# Side-chain swaps in an antibody Fv against CueR

The target was the HTH-type transcriptional regulator CueR.

Target sequence: MNIGMVASESGLPAKTIRYYEDIGLITPSRLENGYRSYNQQDAEKLRFLQRARSLGFSIEDCRKLLSLYEDKNRASADVKAVARKHLGKVEQKIRELESLRGTLNELVKCCHGDDRPDCPIINDLTGKEA

Starting Fv: VH: QVQLQESGPGLVKPSETLSLTCTVSDFSVGHYVWHWVRQAPGKGLEWLGVIYPKGRTTYNTPFTSRLTISVDTSKNQFSLKLSSVTAADTAVYYCARQDNPYFDHWGQGTLVTVSS VL: EIVLTQSPDFQSVTPKEKVTITCRASQSIDDHLHWYQQKPDQSPKLLIKHASTLESGIPSRFSGSGSGTDFTLTINSLEAEDAATYYCQQDDDYLTTFGQGTKLEIK

This is the structural model for those sequences.
């Protein structure tokens, strides 16, 4: 796979994929003409990186998890420790999104879908009580 | 708490070489892309150059003949050398880490004065 | 080579006012524009990445918008601690540049 194909498959911009190579998160092969060649393992690592970074994992967390993935003798406790450390952050984000969902649901229920300008939900979101 | 710290002489004589080191804590210097940025007194930020984990460098055009950036993985440091300095090189020098395309960690900065 | 031009160079502002700072790129840079705050005698601090994404820990009164060549940093209700110099930064082709800076002072 070339960089354009793996960018499409992973959902990452090509510039981001080059950045991950620069910092050693992936190491694609080089063809005789010097162009990068990405194998299936590279594509899997990039899909992992896309998802983990979108969930808020740091580069350091990602590096540790990828090194444990490549280590055939890895201890599952090491993987669990990294995941547990991040779980608290994920749970806090879930609570924030659930609060937003509740606010949007009330907007849908309270707005008549007509030309009325007033919406009590908008006042609550702004912190105003008038 | 300090993750990037600049160090080196605060005073350098004209025509000599300015030499600075950034000591990195909590991160491996071999795992990130590193930059030097400077700021002359009362002026804006000026990007100097970048070093990649494998040692590749790119320098801002005015500095290509005078600037060397290097990395020492055994000491977890990266360094700047600017040769043939003049008073115009008096500035606060910052080291910075790149996270993808932006600088997410900065050193505290160190003032270097070029004077006789 | 991409030149970033900020406007204004300097602005004296009153607390609680809305403040708008602009950054114009000499050619399209999509959303590859980032904003930094630098208080006196301090290192720059990342505020906004990719034109509009607020960095973790930055107050919600800061916001960014724009794409292509015209970008805006907005402070919706200025606080006294927002007195600082603000810089835009672009990252095209690994050659980065900064705008000249916009200094905000409290009147």

Every structure here was a computed model, and every binding outcome a prediction rather than a measurement.

## Leucine in place of heavy-chain His31

With leucine in place of heavy-chain His31 (numbering each chain sequentially), predicted binding was lower than for the starting design. This CDR-H1 histidine had rested against target Arg63 and hydrogen-bonded to it through the backbone. Leucine could in principle do both, but the candidate could not be placed reliably, so the cause stayed unclear.

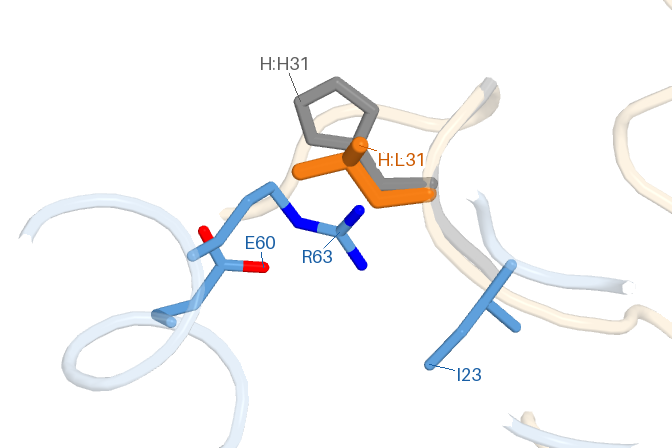
Leucine (orange) in place of heavy-chain His31 (gray), overlaid on the earlier pose, with target Ile23, Glu60 and Arg63 in blue. Throughout, dashed lines are the polar contacts of just the one model drawn; the text goes by what most predictions agree on, which may be fewer bonds.

## Asparagine in place of heavy-chain Phe27

In silico, asparagine in place of heavy-chain Phe27 left affinity about the same. The CDR-H1 ring had lain against target Glu60. Asparagine's contacts were uncertain, but the tie suggested that the ring contributed little. The starting design remained the current lead.

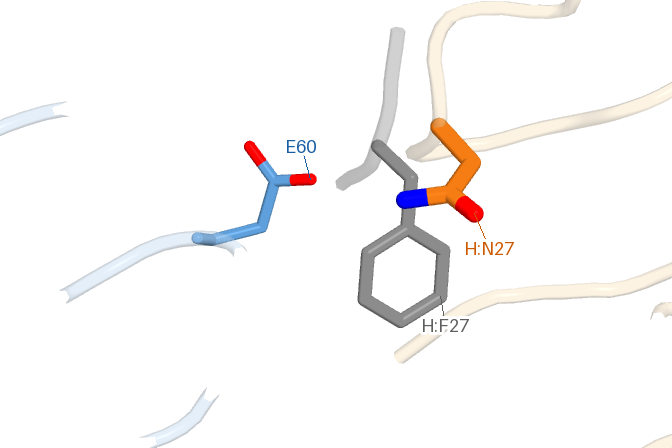
Asparagine in place of heavy-chain Phe27, with target Glu60.

## Isoleucine in place of heavy-chain Asn100

Carrying isoleucine in place of heavy-chain Asn100, the binder was predicted to underperform the current lead. This CDR-H3 asparagine had hydrogen-bonded to target Thr16 and met target Tyr19 through packing and a backbone hydrogen bond. No dependable pose emerged, but losing a polar side chain was a plausible cost.

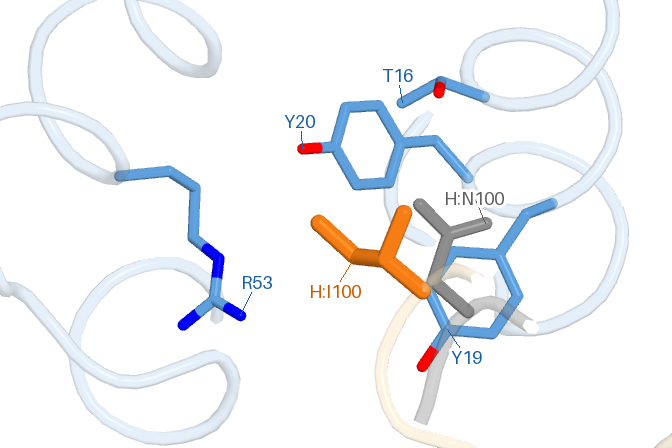
Isoleucine in place of heavy-chain Asn100, with target Thr16, Tyr19, Tyr20 and Arg53.

## Valine in place of heavy-chain Asn100

For valine in place of heavy-chain Asn100, computed binding was lower. Its contacts were unresolved, but valine, like isoleucine, has no side-chain group to hydrogen-bond with target Thr16. The site seemed to disfavor nonpolar, beta-branched residues of either size.

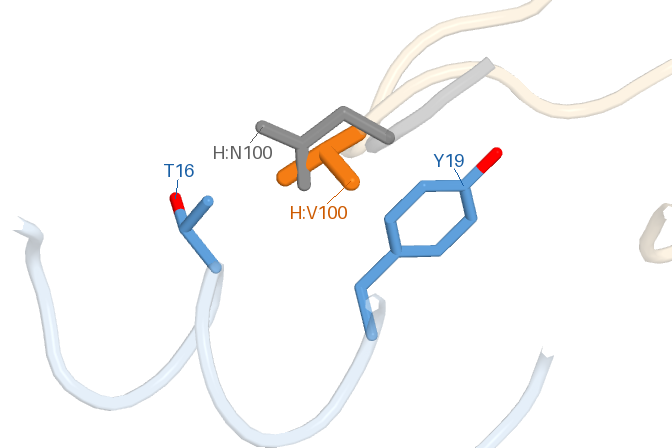
Valine in place of heavy-chain Asn100, with target Thr16 and Tyr19.

## Asparagine in place of heavy-chain Tyr32, proline in place of light-chain Tyr94

Asparagine in place of heavy-chain Tyr32, together with proline in place of light-chain Tyr94, lowered modelled affinity. The CDR-H1 tyrosine had packed against target Ile59 and Glu60, hydrogen-bonding to the latter, while the CDR-L3 tyrosine had made no consistent contact. With two changes and no trustworthy pose, neither swap could be blamed alone.

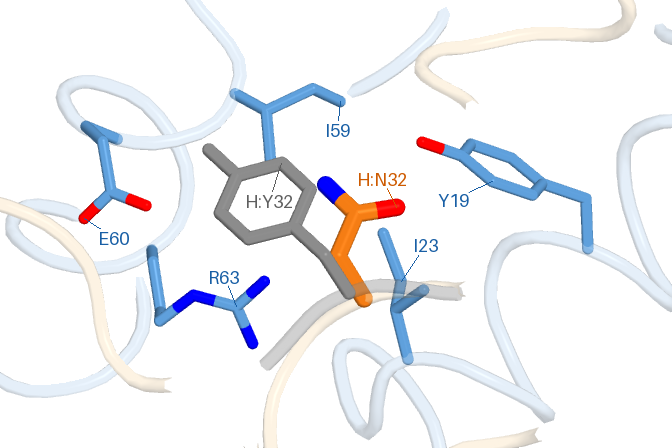
Asparagine in place of heavy-chain Tyr32, overlaid on the earlier pose, with target Ile59, Glu60 and nearby residues.

## Glutamate in place of heavy-chain His31, asparagine in place of Tyr32

With glutamate in place of heavy-chain His31 and asparagine in place of heavy-chain Tyr32, the candidate was expected to trail the current lead. The original pair had touched target Ile59, Glu60 and Arg63. The model could not settle where their replacements sat, and each swap's share of the loss was unknown.

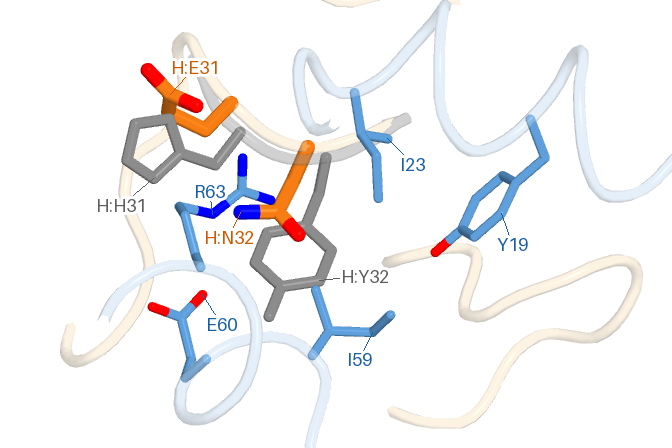
Glutamate and asparagine in place of heavy-chain His31 and Tyr32, overlaid on the earlier pose, with target Ile59, Glu60 and Arg63.

## Glycine in place of heavy-chain Asp99

For glycine in place of heavy-chain Asp99, predicted binding fell. The aspartate had formed a salt bridge from CDR-H3 to target Arg53. Although the new arrangement was uncertain, glycine could not supply that charge and may also have loosened the loop.

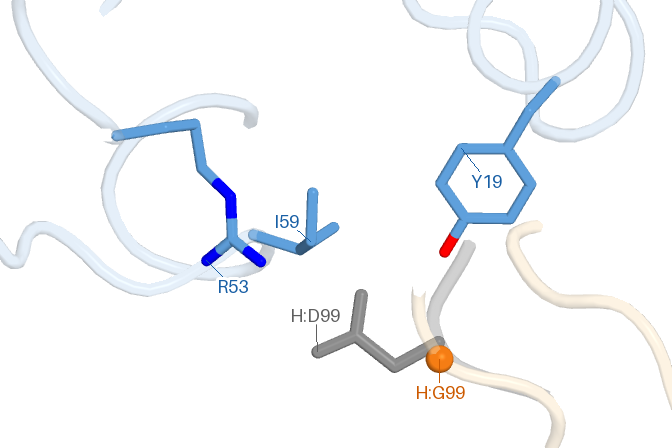
Glycine in place of heavy-chain Asp99, overlaid on the earlier pose, with target Tyr19, Arg53 and Ile59.

## Asparagine in place of heavy-chain Tyr32, methionine in place of Val33

In silico, asparagine in place of heavy-chain Tyr32 plus methionine in place of heavy-chain Val33 reduced affinity. The valine had sat against target Tyr19, where the longer methionine might have been crowded. No reliable pose was available to check this, and removing the tyrosine could also have mattered.

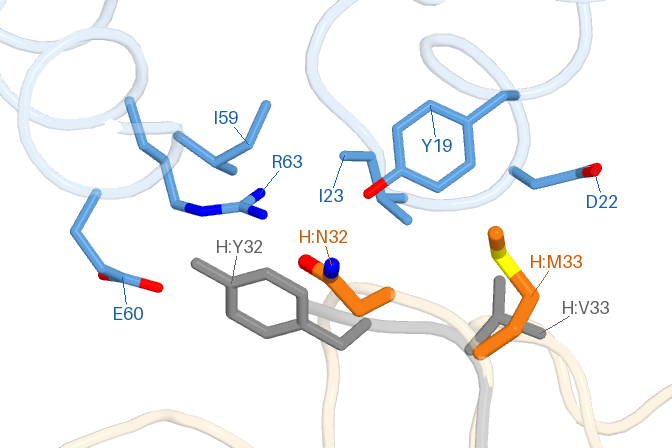
Asparagine and methionine in place of heavy-chain Tyr32 and Val33, overlaid on the earlier pose, with target Tyr19, Ile59 and Glu60.

## Glutamate in place of heavy-chain His31

With only glutamate in place of heavy-chain His31, the binder was predicted to fall behind the current lead. An acid near target Arg63 might have formed a salt bridge, but it might also have been repelled by target Glu60. The modelled complex was too uncertain to show either.

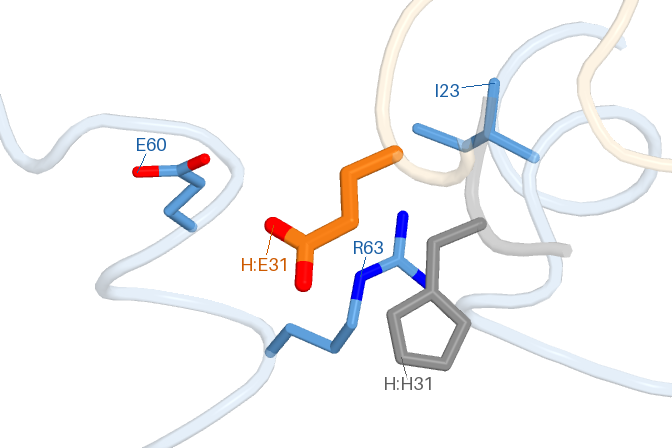
Glutamate in place of heavy-chain His31, with target Ile23, Glu60 and Arg63.

## Proline in place of light-chain Asp92

For proline in place of light-chain Asp92, computed binding was weaker. The aspartate had only grazed target Lys15, and the proline could not be located with confidence. Its rigid ring may have distorted CDR-L3, where the adjacent Asp91 held that lysine through a salt bridge and a backbone hydrogen bond. The starting design was still the current lead.

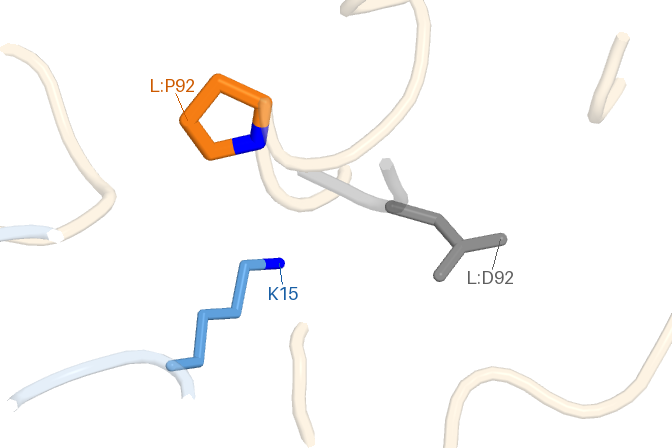
Proline in place of light-chain Asp92, overlaid on the earlier pose, with target Lys15.

## Glutamate in place of heavy-chain Asn100

Glutamate in place of heavy-chain Asn100 raised modelled affinity, and this candidate became the current lead. The residue gave up its hydrogen bond to target Thr16 but kept both interactions with target Tyr19. It gained packing and a hydrogen bond with target Tyr20, plus a salt bridge to target Arg53. Extra reach and a negative charge probably let it engage partners that asparagine had not, with chemistry that isoleucine and valine lacked.

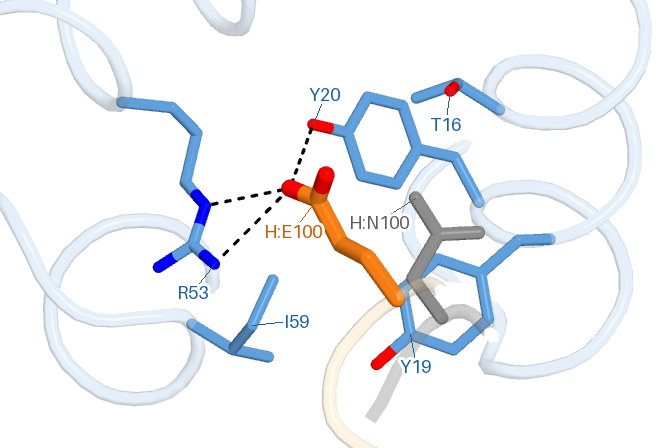
Glutamate in place of heavy-chain Asn100, with target Thr16, Tyr19, Tyr20 and Arg53.

## Leucine in place of heavy-chain His31, asparagine in place of Tyr32

With leucine in place of heavy-chain His31 and asparagine in place of heavy-chain Tyr32, the candidate was predicted to outbind the current lead, and both swaps were kept. Leucine preserved the packing and backbone hydrogen bond with target Arg63. Asparagine lost the tyrosine's contacts with target Ile59 and Glu60 and merely brushed target Ile23. Elsewhere, heavy-chain Glu100 lost its backbone hydrogen bond to target Tyr19.

These contacts did not explain the gain. Leucine alone had fared worse, as had every earlier pair containing this asparagine, so the benefit may have depended on their combination, on heavy-chain Glu100, or on both.

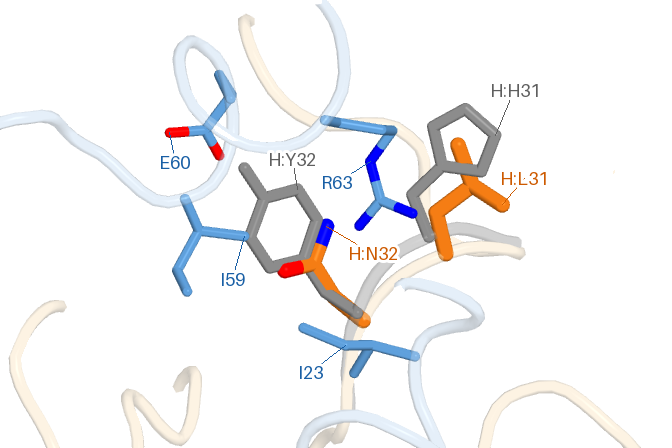
Leucine and asparagine in place of heavy-chain His31 and Tyr32, with target Ile23, Ile59, Glu60 and Arg63.

## Methionine in place of heavy-chain Gln98

For methionine in place of heavy-chain Gln98, predicted binding was far lower, and the swap was dropped. The glutamine had made only glancing contact with target Tyr19, too little to explain such a loss, and the candidate had no clear pose. The polar amide may have helped shape CDR-H3.

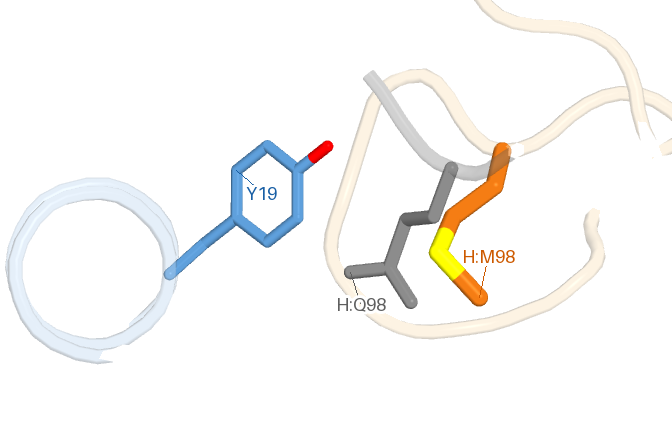
Methionine in place of heavy-chain Gln98, with target Tyr19.

## Serine in place of heavy-chain Pro101

In silico, serine in place of heavy-chain Pro101 increased affinity, and the swap joined the current lead. The proline had lacked any lasting target contact, and serine only skimmed target Lys15, while heavy-chain Glu100 lost its hydrogen bond to target Tyr20. Direct contacts therefore explained little, though a freer backbone may have let CDR-H3 settle more comfortably.

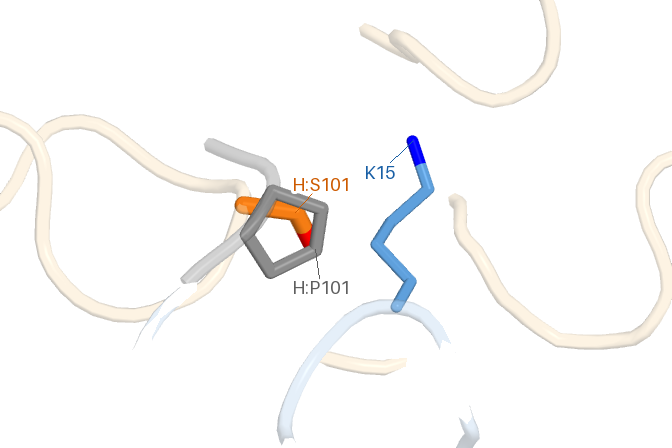
Serine in place of heavy-chain Pro101, with target Lys15.

## Isoleucine in place of heavy-chain Glu100

Carrying isoleucine in place of heavy-chain Glu100, the binder was expected to fall far short of the current lead, so glutamate stayed. It had packed against target Thr16 and Tyr19 and formed a salt bridge with target Arg53. Isoleucine's placement was uncertain, but it could not make that bridge, which again suggested that this site favored a polar, preferably acidic, residue.

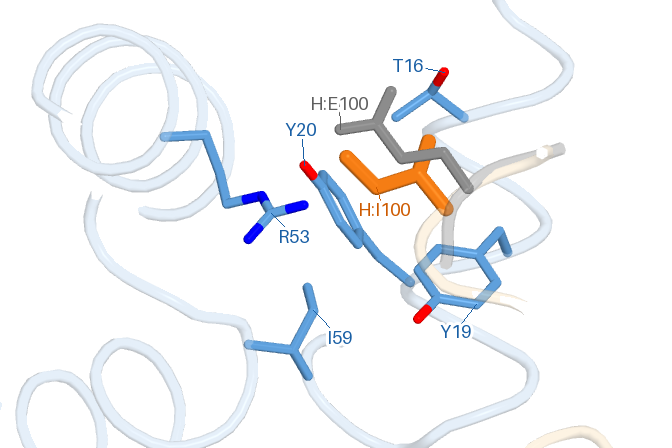
Isoleucine in place of heavy-chain Glu100, overlaid on the earlier pose, with target Thr16, Tyr19, Tyr20 and Arg53.

## The final design and what CueR wanted

The best candidate carried heavy-chain Leu31, Asn32, Glu100 and Ser101, with the light chain unchanged. It was predicted to bind far better than the start, and its interface was modelled with moderate confidence.

Final Fv: VH: QVQLQESGPGLVKPSETLSLTCTVSDFSVGLNVWHWVRQAPGKGLEWLGVIYPKGRTTYNTPFTSRLTISVDTSKNQFSLKLSSVTAADTAVYYCARQDESYFDHWGQGTLVTVSS VL: EIVLTQSPDFQSVTPKEKVTITCRASQSIDDHLHWYQQKPDQSPKLLIKHASTLESGIPSRFSGSGSGTDFTLTINSLEAEDAATYYCQQDDDYLTTFGQGTKLEIK

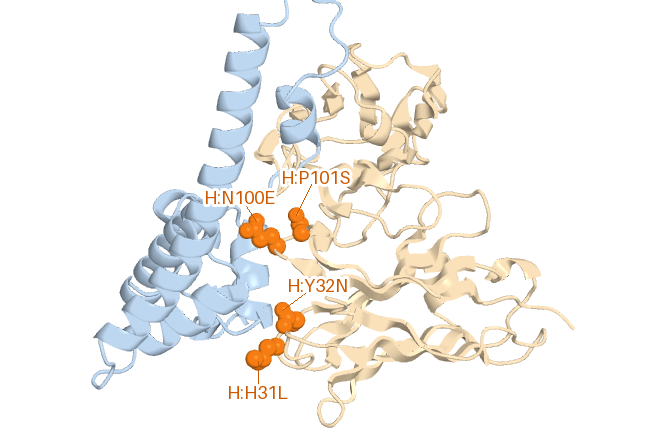
The final complex, with the target pale blue, the binder pale orange and side chains that differ from the start as orange spheres.

The predictions favored acids facing the target's basic helical residues: heavy-chain Asp99 and Glu100 at target Arg53, and light-chain Asp91 at target Lys15. In the final model, heavy-chain Arg56 and Arg97 also paired with target Asp22 and Glu60, respectively. Heavy-chain Tyr52 and Pro53 covered the target's Asp22–Ile23 patch, and light-chain Tyr94 hydrogen-bonded to target Arg18, although none of these five binder residues was tested alone.

In the heavy chain, the models preferred glutamine at 98, which ended with a backbone hydrogen bond to target Tyr19, and serine over proline at 101. Leu31, against target Arg63, was favored only in the company of heavy-chain Asn32 and Glu100, while the ring at 27 appeared dispensable. The predictions argued against isoleucine or valine at heavy-chain 100, methionine at 98, glycine at 99, glutamate at 31, and proline at light-chain 92.